# Fitting a nanobody to the helices of a secretion co-chaperone

The surface this binder covers is helical, with alanines and leucines lying among acidic and basic side chains. It belongs to an EscE/YscE/SsaE family type III secretion system needle protein co-chaperone from Gammaproteobacteria, and the binder is a 113-residue nanobody. Every structure and every effect on binding here is computed rather than measured.

Target sequence: MARTERSFTSEIPDMTDVNDEPWFSTQQQLIDDERGVERDALLQKLADSARSVKRQMDAGVTPGEFARLDKLRLGLEAATDVVASVWRRHHPA

Starting nanobody: QVQLVESGGGLVQPGRSLRLSCAASGYTLDPYRMAWYRQAPGKQRELVASISIFGTTNYADSVKGRFTISRDNGKNTVYLQMNSLKPEDTAVYYCNVLYTDYWGQGTQVTVSS

In silico complex, binder last:
């Protein structure tokens, strides 16, 4: 059982808040993360989720479920890029 | 600690093929994207190809149609099949977990008559 489909979607806070507090908190964690430990932890969680999504898609699902999983795939790809980009911006090397 | 070990380099004539391998160990990071870079003498290291967990690939224009990146199911191994090799492909080839500082030591590819 992967982290399930739902960790990102079901745990995303109400986005009506102007500050986007979950992202603000994550961004601060990445800013403080001099050695890349938090970066690596987030990238691993995203990779674990991606593997779960891929296993489900490969197992054969209804067209509606496939469409939902494909949206999750695109979201995971974007999230991975954002995590890495934010970290690199604040830790130039 | 993630360790990356490249292999498969060598000296070959133009027009021939080589297959590079990169074995990842340490398993503290299950990489979303793996990449091959290369660096020729006196030049900047450049991205050659990358592949995601979903099999999404990207290639540098200079190798498109000649090189193929792939990943072995169930292994932490990524491959670069290099066909129709040209002298300008001569470089040290490095495996990388994309967006990180996890690099292999590199494997030399030399294409010359």
């Amino acid at each position: 059982m992967a982290r399930t489909e739902r960790s990102f979607t079901s745990e995303i806070p109400d986005m009506t808040d102007v500050n986007d507090e979950p992202w603000f908190s994550t961004q601060q964690q990445l800013i403080d993360d001099e050695r890349g430990v938090e970066r690596d932890a987030l990238l691993q969680k995203l990779a674990d989720s991606a593997r779960s999504v891929k296993r489900q898609m490969d197992a054969g699902v209804t067209p509606g479920e496939f469409a939902r999983l494909d949206k999750l795939r695109l979201g995971l790809e974007a999230a991975t890029d954002v995590v890495a980009s934010v970290w690199r911006r604040h830790h130039p090397a | 600690q993630v360790q990356l070990v490249e292999s498969g380099g060598g000296l070959v004539q133009p027009g021939r093929s080589l297959r590079l391998s990169c074995a990842a160990s340490g398993y503290t990071l299950d990489p979303y994207r793996m990449a091959w870079y290369r660096q020729a003498p006196g030049k900047q290291r450049e991205l050659v190809a990358s592949i995601s967990i979903f099999g999404t690939t990207n290639y540098a224009d200079s190798v498109k149609g000649r090189f193929t990146i792939s990943r072995d199911n169930g292994k932490n191994t990524v491959y670069l099949q290099m066909n129709s090799l040209k002298p300008e492909d001569t470089a040290v080839y490095y495996c990388n977990v994309l967006y990180t500082d996890y690099w292999g030591q590199g494997t030399q590819v030399t294409v010359s008559s």

Numbering runs sequentially along each chain and follows no antibody scheme. All three binding loops, CDR1, CDR2 and CDR3, meet the target. Each round makes its swaps in the incumbent, the best design so far, and is judged against it.

## CDR1 and the far end of CDR2

Round 1. Does the L29N variant, changed in CDR1, lose affinity for the target?

Prediction: No, it gains a great deal and becomes the incumbent. The leucine rests against target Q44, whereas the asparagine hydrogen-bonds to target D48 and R51. An amide can both donate and accept hydrogen bonds, which probably suits this pair of opposite charges. The pose also shifts, bringing binder Y99 against target T80 and breaking the salt bridge from binder D101 to target R88.

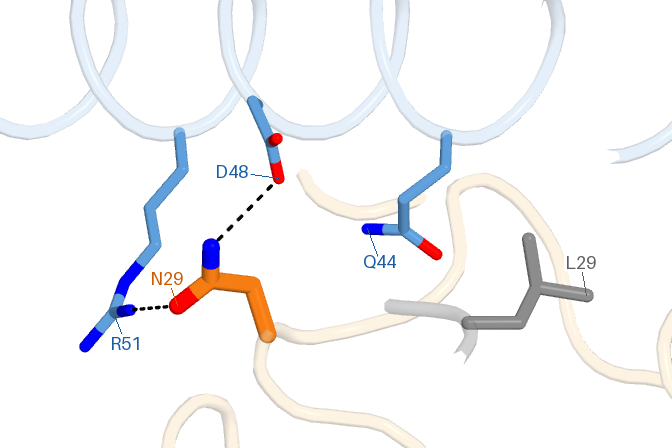
L29N near target Q44, D48 and R51, with the old binder laid onto the new pose, the old side chain gray, the new one orange and target residues blue. Throughout, dashed lines are the polar contacts of just the one model drawn; the text follows the consensus of the predictions, so the two can differ.

Round 2. Does N58Y, in CDR2, do anything to binding at all?

Prediction: Not really, it's about neutral, and the incumbent stays. Neither side chain keeps steady contact with the target, so the added ring seems to have nothing to hold.

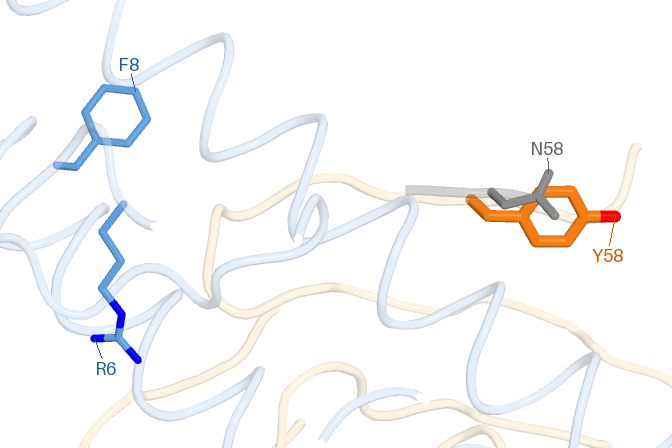
N58Y, shown with target R6 and F8.

## Across the three loops

Round 3. Do D30E in CDR1 and T100I in CDR3 strengthen or weaken the complex?

Prediction: They weaken it. Binder D30 has a salt bridge to target R51 and a backbone hydrogen bond to Q44; the longer glutamate makes only a backbone bond to R51. Binder I100 leans on target R39, and binder R33 pairs with target D81. But in the shifted pose, binder N29 loses its bond to target D48, and binder I53 leaves target A47 and A50. Either swap could be responsible.

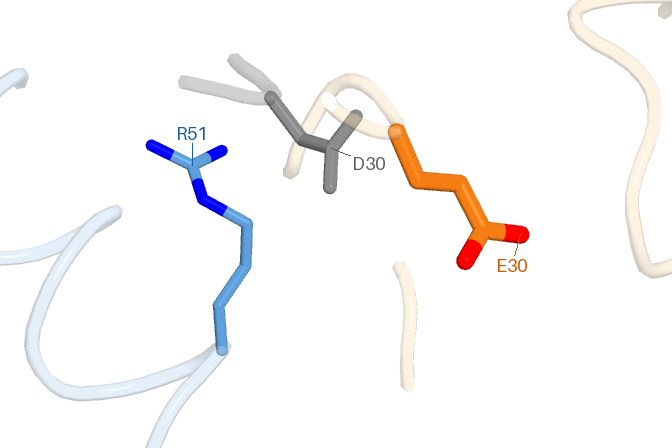
D30E beside target R51.

Round 4. Does the variant with Y27W in CDR1 and I53H in CDR2 lose affinity?

Prediction: Yes, much is lost. In the incumbent, Y27 only grazes target Q44, while I53 lies against target A47, A50 and K54. A polar histidine may suit those alanines poorly, but the variant cannot be placed reliably, so this remains a guess.

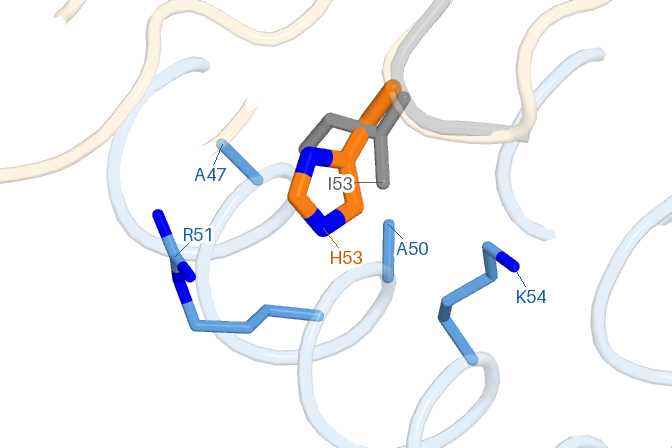
I53H with target A47, A50, R51 and K54.

Round 5. Does T100I on its own do anything to binding?

Prediction: Yes, it weakens it. Both side chains merely brush target R39 and D40. Elsewhere, despite some new contacts with target R51 and D81, binder Y99 loses its packing against target T80 and its hydrogen bond to D81, and binder D30 loses its backbone bond to target Q44. The cost appears indirect, and this swap could account for the loss in round 3.

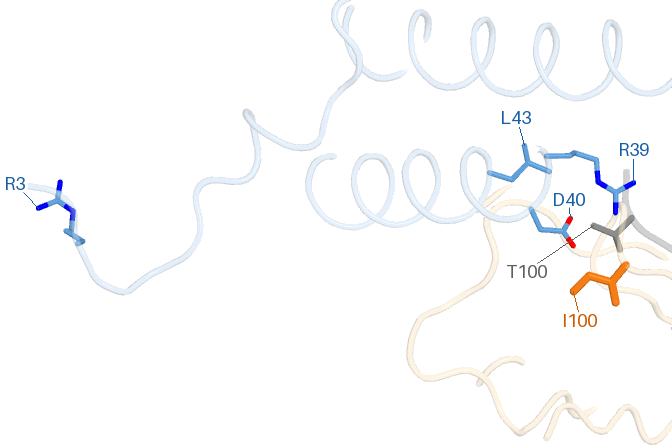
T100I with target R3, R39, D40 and L43.

Round 6. Does N29D, in CDR1, strengthen or weaken the complex?

Prediction: It weakens it greatly. Aspartate forms a salt bridge with target R51, but it also puts a negative charge beside target D48, where asparagine offers a hydrogen bond. The two side chains are nearly the same shape, so repulsion is the likely cause. Binder D30 also loses its bond to target Q44, and binder Y99 its contact with target T80.

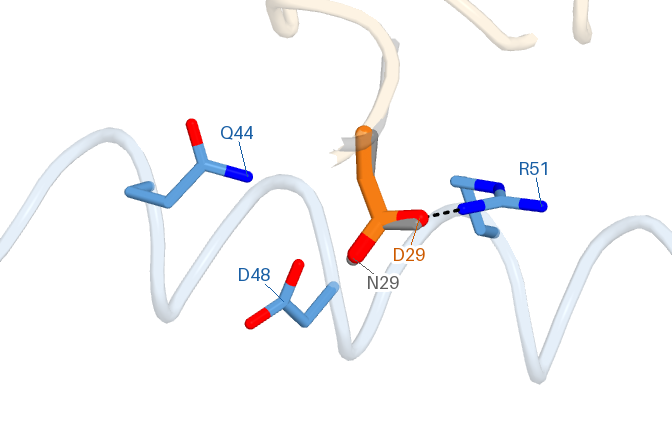
N29D among target Q44, D48 and R51.

Round 7. Does the variant with F54R in CDR2 and D101M in CDR3 lose affinity?

Prediction: Yes, heavily, and no dependable pose emerges. The incumbent's F54 nestles against target A50, V53, K54 and R73, while its D101 hardly reaches target R39. Trading a nonpolar ring for a positive charge beside two basic residues looks the likelier culprit, though the swaps are not separated.

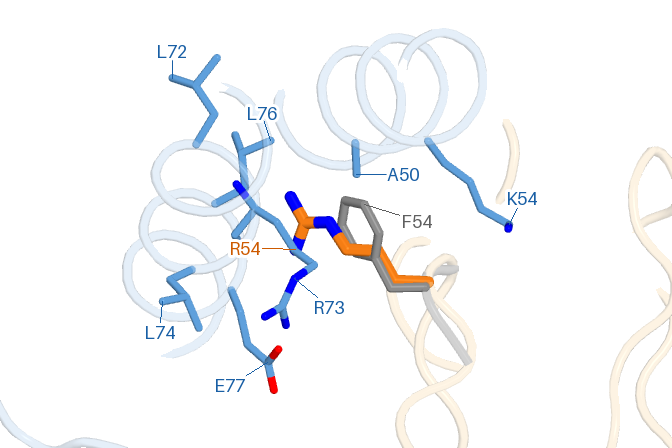
F54R laid onto the earlier pose, with target residues including A50, K54, R73 and E77.

Round 8. Do D30Y and R33D, both in CDR1, do anything to binding?

Prediction: Yes, they weaken it sharply. The first removes the acid that pairs with target R51. The second puts an acid where arginine skims target E77. Both could spoil the match of charges, but the variant's placement is too uncertain to confirm either explanation.

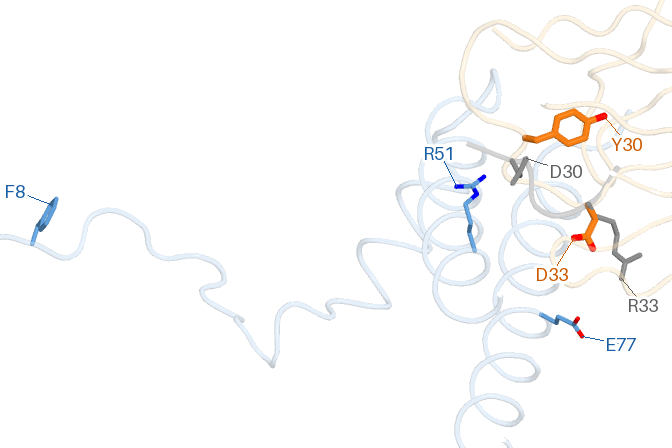
D30Y and R33D with target F8, R51 and E77.

Round 9. Do N29L in CDR1 and T100Y in CDR3 strengthen or weaken the complex?

Prediction: They weaken it severely, leaving no trustworthy pose. Leucine cannot make asparagine's hydrogen bonds to target D48 and R51, so the result agrees with round 1. What tyrosine does in place of threonine, near target R39, D40 and L43, cannot be read from this pair.

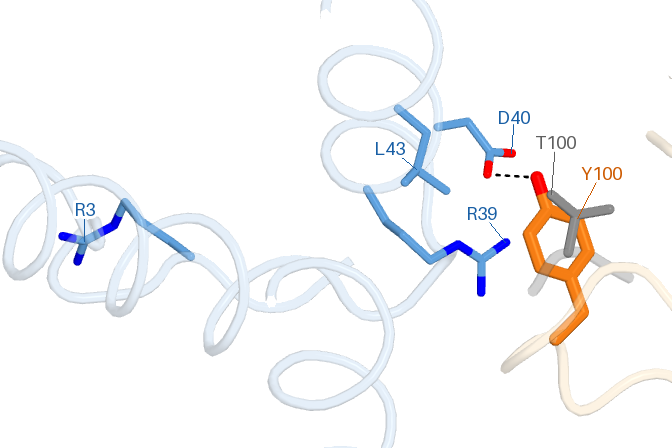
T100Y with target R3, R39, D40 and L43.

Round 10. Does N29L lose affinity when paired with N58T in CDR2?

Prediction: Yes, by a wide margin, and again the binder finds no clear placement. Giving up the amide beside target D48 and R51 is the plausible cause. Binder N58 has no lasting target contact, although an indirect effect of threonine cannot be excluded.

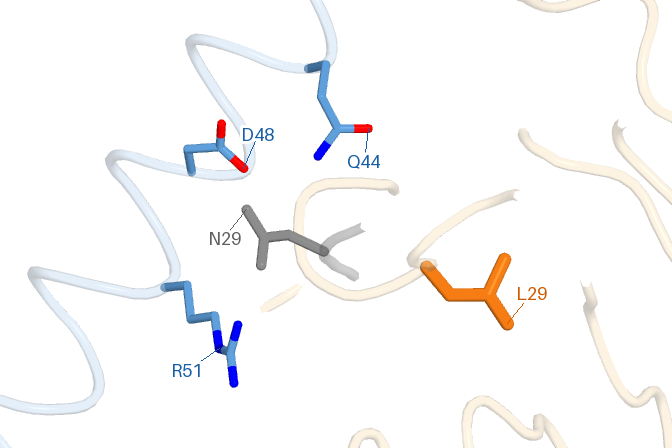
N29L laid onto the earlier pose, beside target Q44, D48 and R51.

Round 11. Do P31F in CDR1 and T100Y in CDR3 do anything to binding?

Prediction: Yes, they weaken it. Tyrosine settles against target D40 and L43, which threonine only brushes. Phenylalanine, however, does not keep proline's light touch on target Q44 and A47, and binder N29 loses its hydrogen bond to target R51. The added packing in CDR3 apparently fails to offset the changes in CDR1.

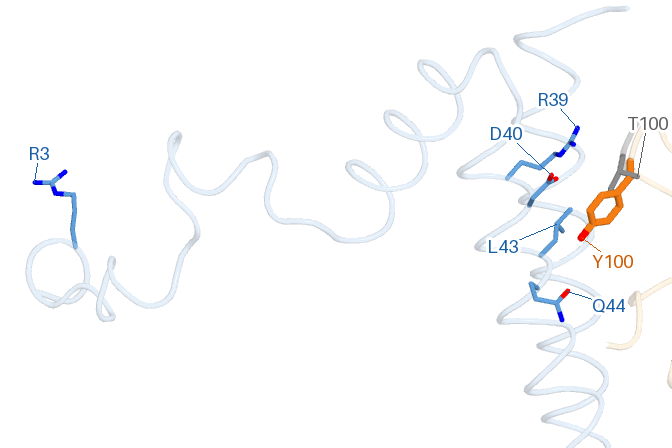
T100Y with target residues including D40, L43 and Q44.

Round 12. Do I53L in CDR2 and Y102W in CDR3 strengthen or weaken the complex?

Prediction: They weaken it. Leucine keeps isoleucine's contact with target A47 but loses A50 and K54. Tryptophan lacks tyrosine's hydroxyl, and the hydrogen bond to target D40 disappears. Backbone bonds also change: binder D30 switches from target Q44 to R51, and binder Y99 gains one to target R39. Both swaps look conservative, yet each sheds contacts that may matter.

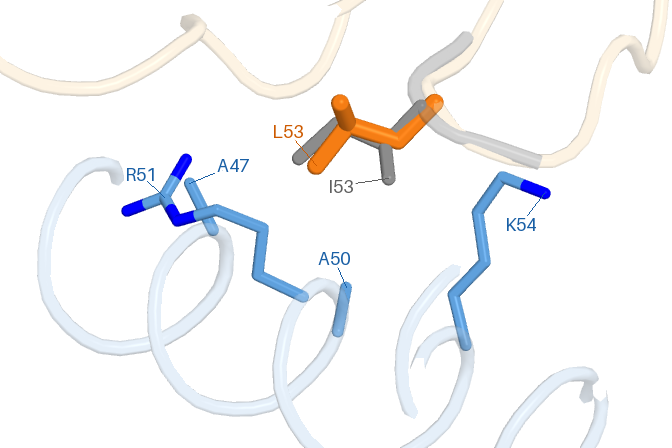
I53L with target A47, A50, R51 and K54.

## The middle of CDR1

Round 13. Does the variant with P31R in CDR1 and N58R in CDR2 lose affinity?

Prediction: Yes, a great deal. Binder P31 only skims target Q44 and A47, binder N58 has no stable partner, and the variant lacks a reliable pose. The contacts do not explain this loss.

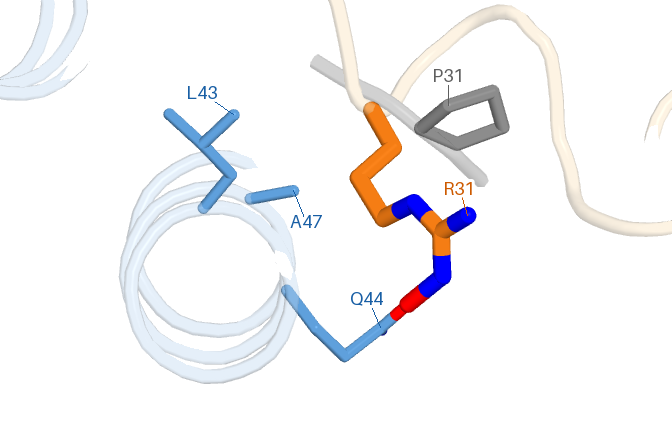
P31R near target L43, Q44 and A47.

Round 14. Do P31Y and R33Y, both in CDR1, do anything to binding?

Prediction: Yes, they strengthen it, and both join N29 in the new incumbent. Binder Y31 touches target Q44 and A47 as lightly as proline does. Where binder R33 scarcely reaches target E77, Y33 hydrogen-bonds to E77 and D81 and lies against T80. That points to Y33, though neither swap is tested alone. In CDR2, F54 reaches target M57 and I53 trades target A47 for R51. The gain comes even though binder N29 loses its bonds to target D48 and R51.

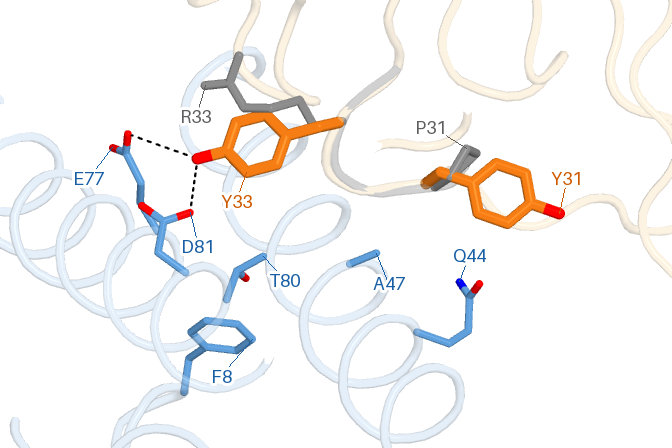
R33Y and P31Y with target residues including Q44, A47, E77, T80 and D81.

Round 15. Do N29Y and D30E, both in CDR1, strengthen or weaken the complex?

Prediction: They weaken it greatly. Binder N29 now rests on target Q44, and the bulkier tyrosine finds no steady contact. Glutamate keeps the salt bridge to target R51 but loses the backbone bond to Q44, while binder I53 moves from target R51 back to A47. Letting go of Q44 at both CDR1 positions may explain the drop.

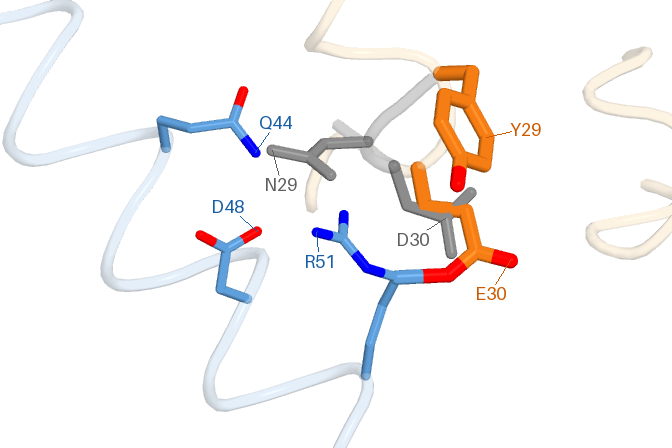
D30E and N29Y with target Q44, D48 and R51.

Round 16. Does the variant with N29R and Y32F, both in CDR1, lose affinity?

Prediction: No, it gains affinity and takes over as incumbent. Arginine lies against target Q44, as asparagine does. Phenylalanine gives up tyrosine's hydrogen bond to the backbone of target E77, but keeps its packing against A47, A50, L76, E77 and T80 and adds L46. Binder S52 and T56 now hydrogen-bond to target E77, and binder F54 touches it too. A plain ring may suit this largely nonpolar patch better, but the credit belongs to the pair.

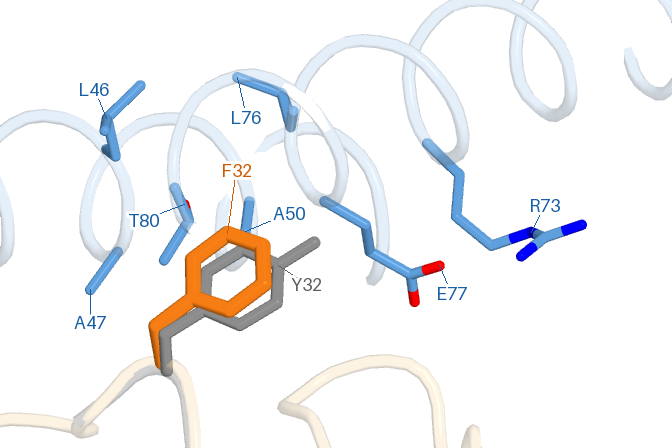
Y32F among target L46, A47, A50, R73, L76, E77 and T80.

## CDR1 alongside CDR3

Round 17. Do F32W in CDR1 and T100S in CDR3 do anything to binding?

Prediction: Yes, they weaken it drastically, and the pose becomes uncertain. Binder F32 is closely surrounded, with target L46 and L76 among its neighbours, so tryptophan may be too large. Binder T100 only grazes target R39, D40 and L43, but round 5 warns against assuming that a swap there is harmless.

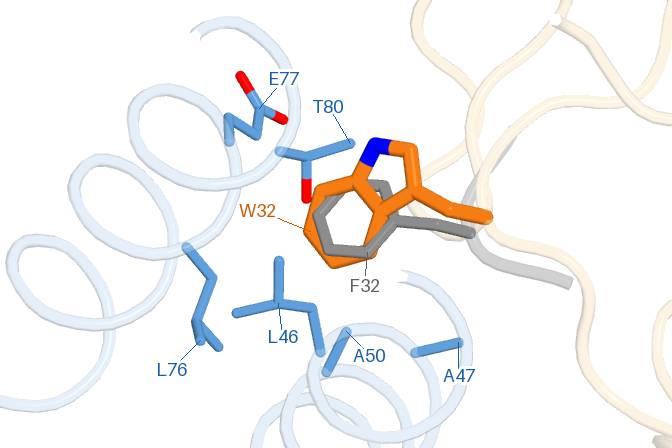
F32W among target L46, A47, A50, L76, E77 and T80.

Round 18. Do T28Y in CDR1 and Y99A in CDR3 strengthen or weaken the complex?

Prediction: They weaken it greatly. Unlike threonine, binder Y28 engages target D40 and Q44, and binder R29 gains a salt bridge to target D48. Alanine, however, cannot replace Y99's packing against target T80, D81 and A84, and the hydrogen bonds to target D81 and R39 vanish. That loss probably outweighs the gains. Binder N73 also meets target R51, while binder R71 comes near enough to it for possible repulsion.

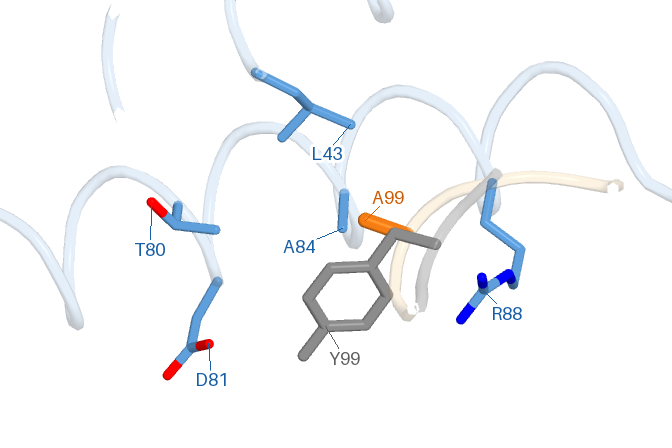
Y99A with target L43, T80, D81, A84 and R88.

## The whole interface

The best design is the incumbent from round 16. It differs from the start by L29R, P31Y, Y32F and R33Y, and is predicted to bind far better, with a confidently modelled interface.

Final nanobody: QVQLVESGGGLVQPGRSLRLSCAASGYTRDYFYMAWYRQAPGKQRELVASISIFGTTNYADSVKGRFTISRDNGKNTVYLQMNSLKPEDTAVYYCNVLYTDYWGQGTQVTVSS

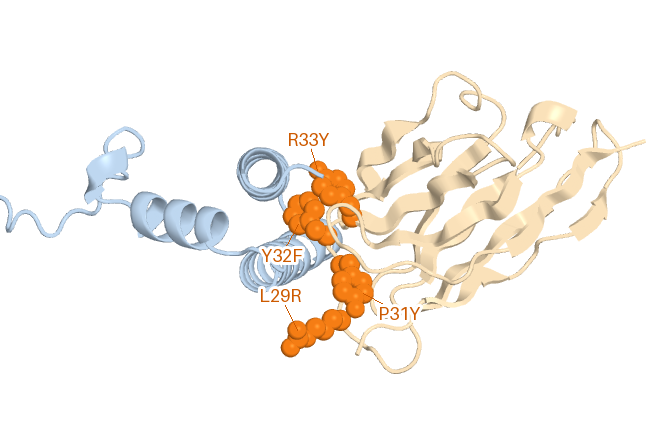
The final complex, with the target pale blue, the binder pale orange and the side chains that differ from the start as orange spheres.

So what does this target want? The predictions favor a nonpolar core of binder F32, I53 and F54, gathered around target A50. Beside it, they favor tyrosines at binder positions 33 and 99, whose rings cover target T80 while they hydrogen-bond to D81. Polar contacts complete the interface: binder S52 and T56 with target E77, binder Y102 with target D40, and binder D101 with target R39. Near target Q44, the favored designs keep D30 and carry a polar, non-acidic residue at position 29, either asparagine or arginine.

The clearest things to avoid, each isolated by a single swap, are aspartate or leucine at binder position 29 and isoleucine at 100. Paired swaps add more tentative warnings against enlarging F32, replacing I53 or Y102, putting a charge at 54, and cutting Y99 down to alanine.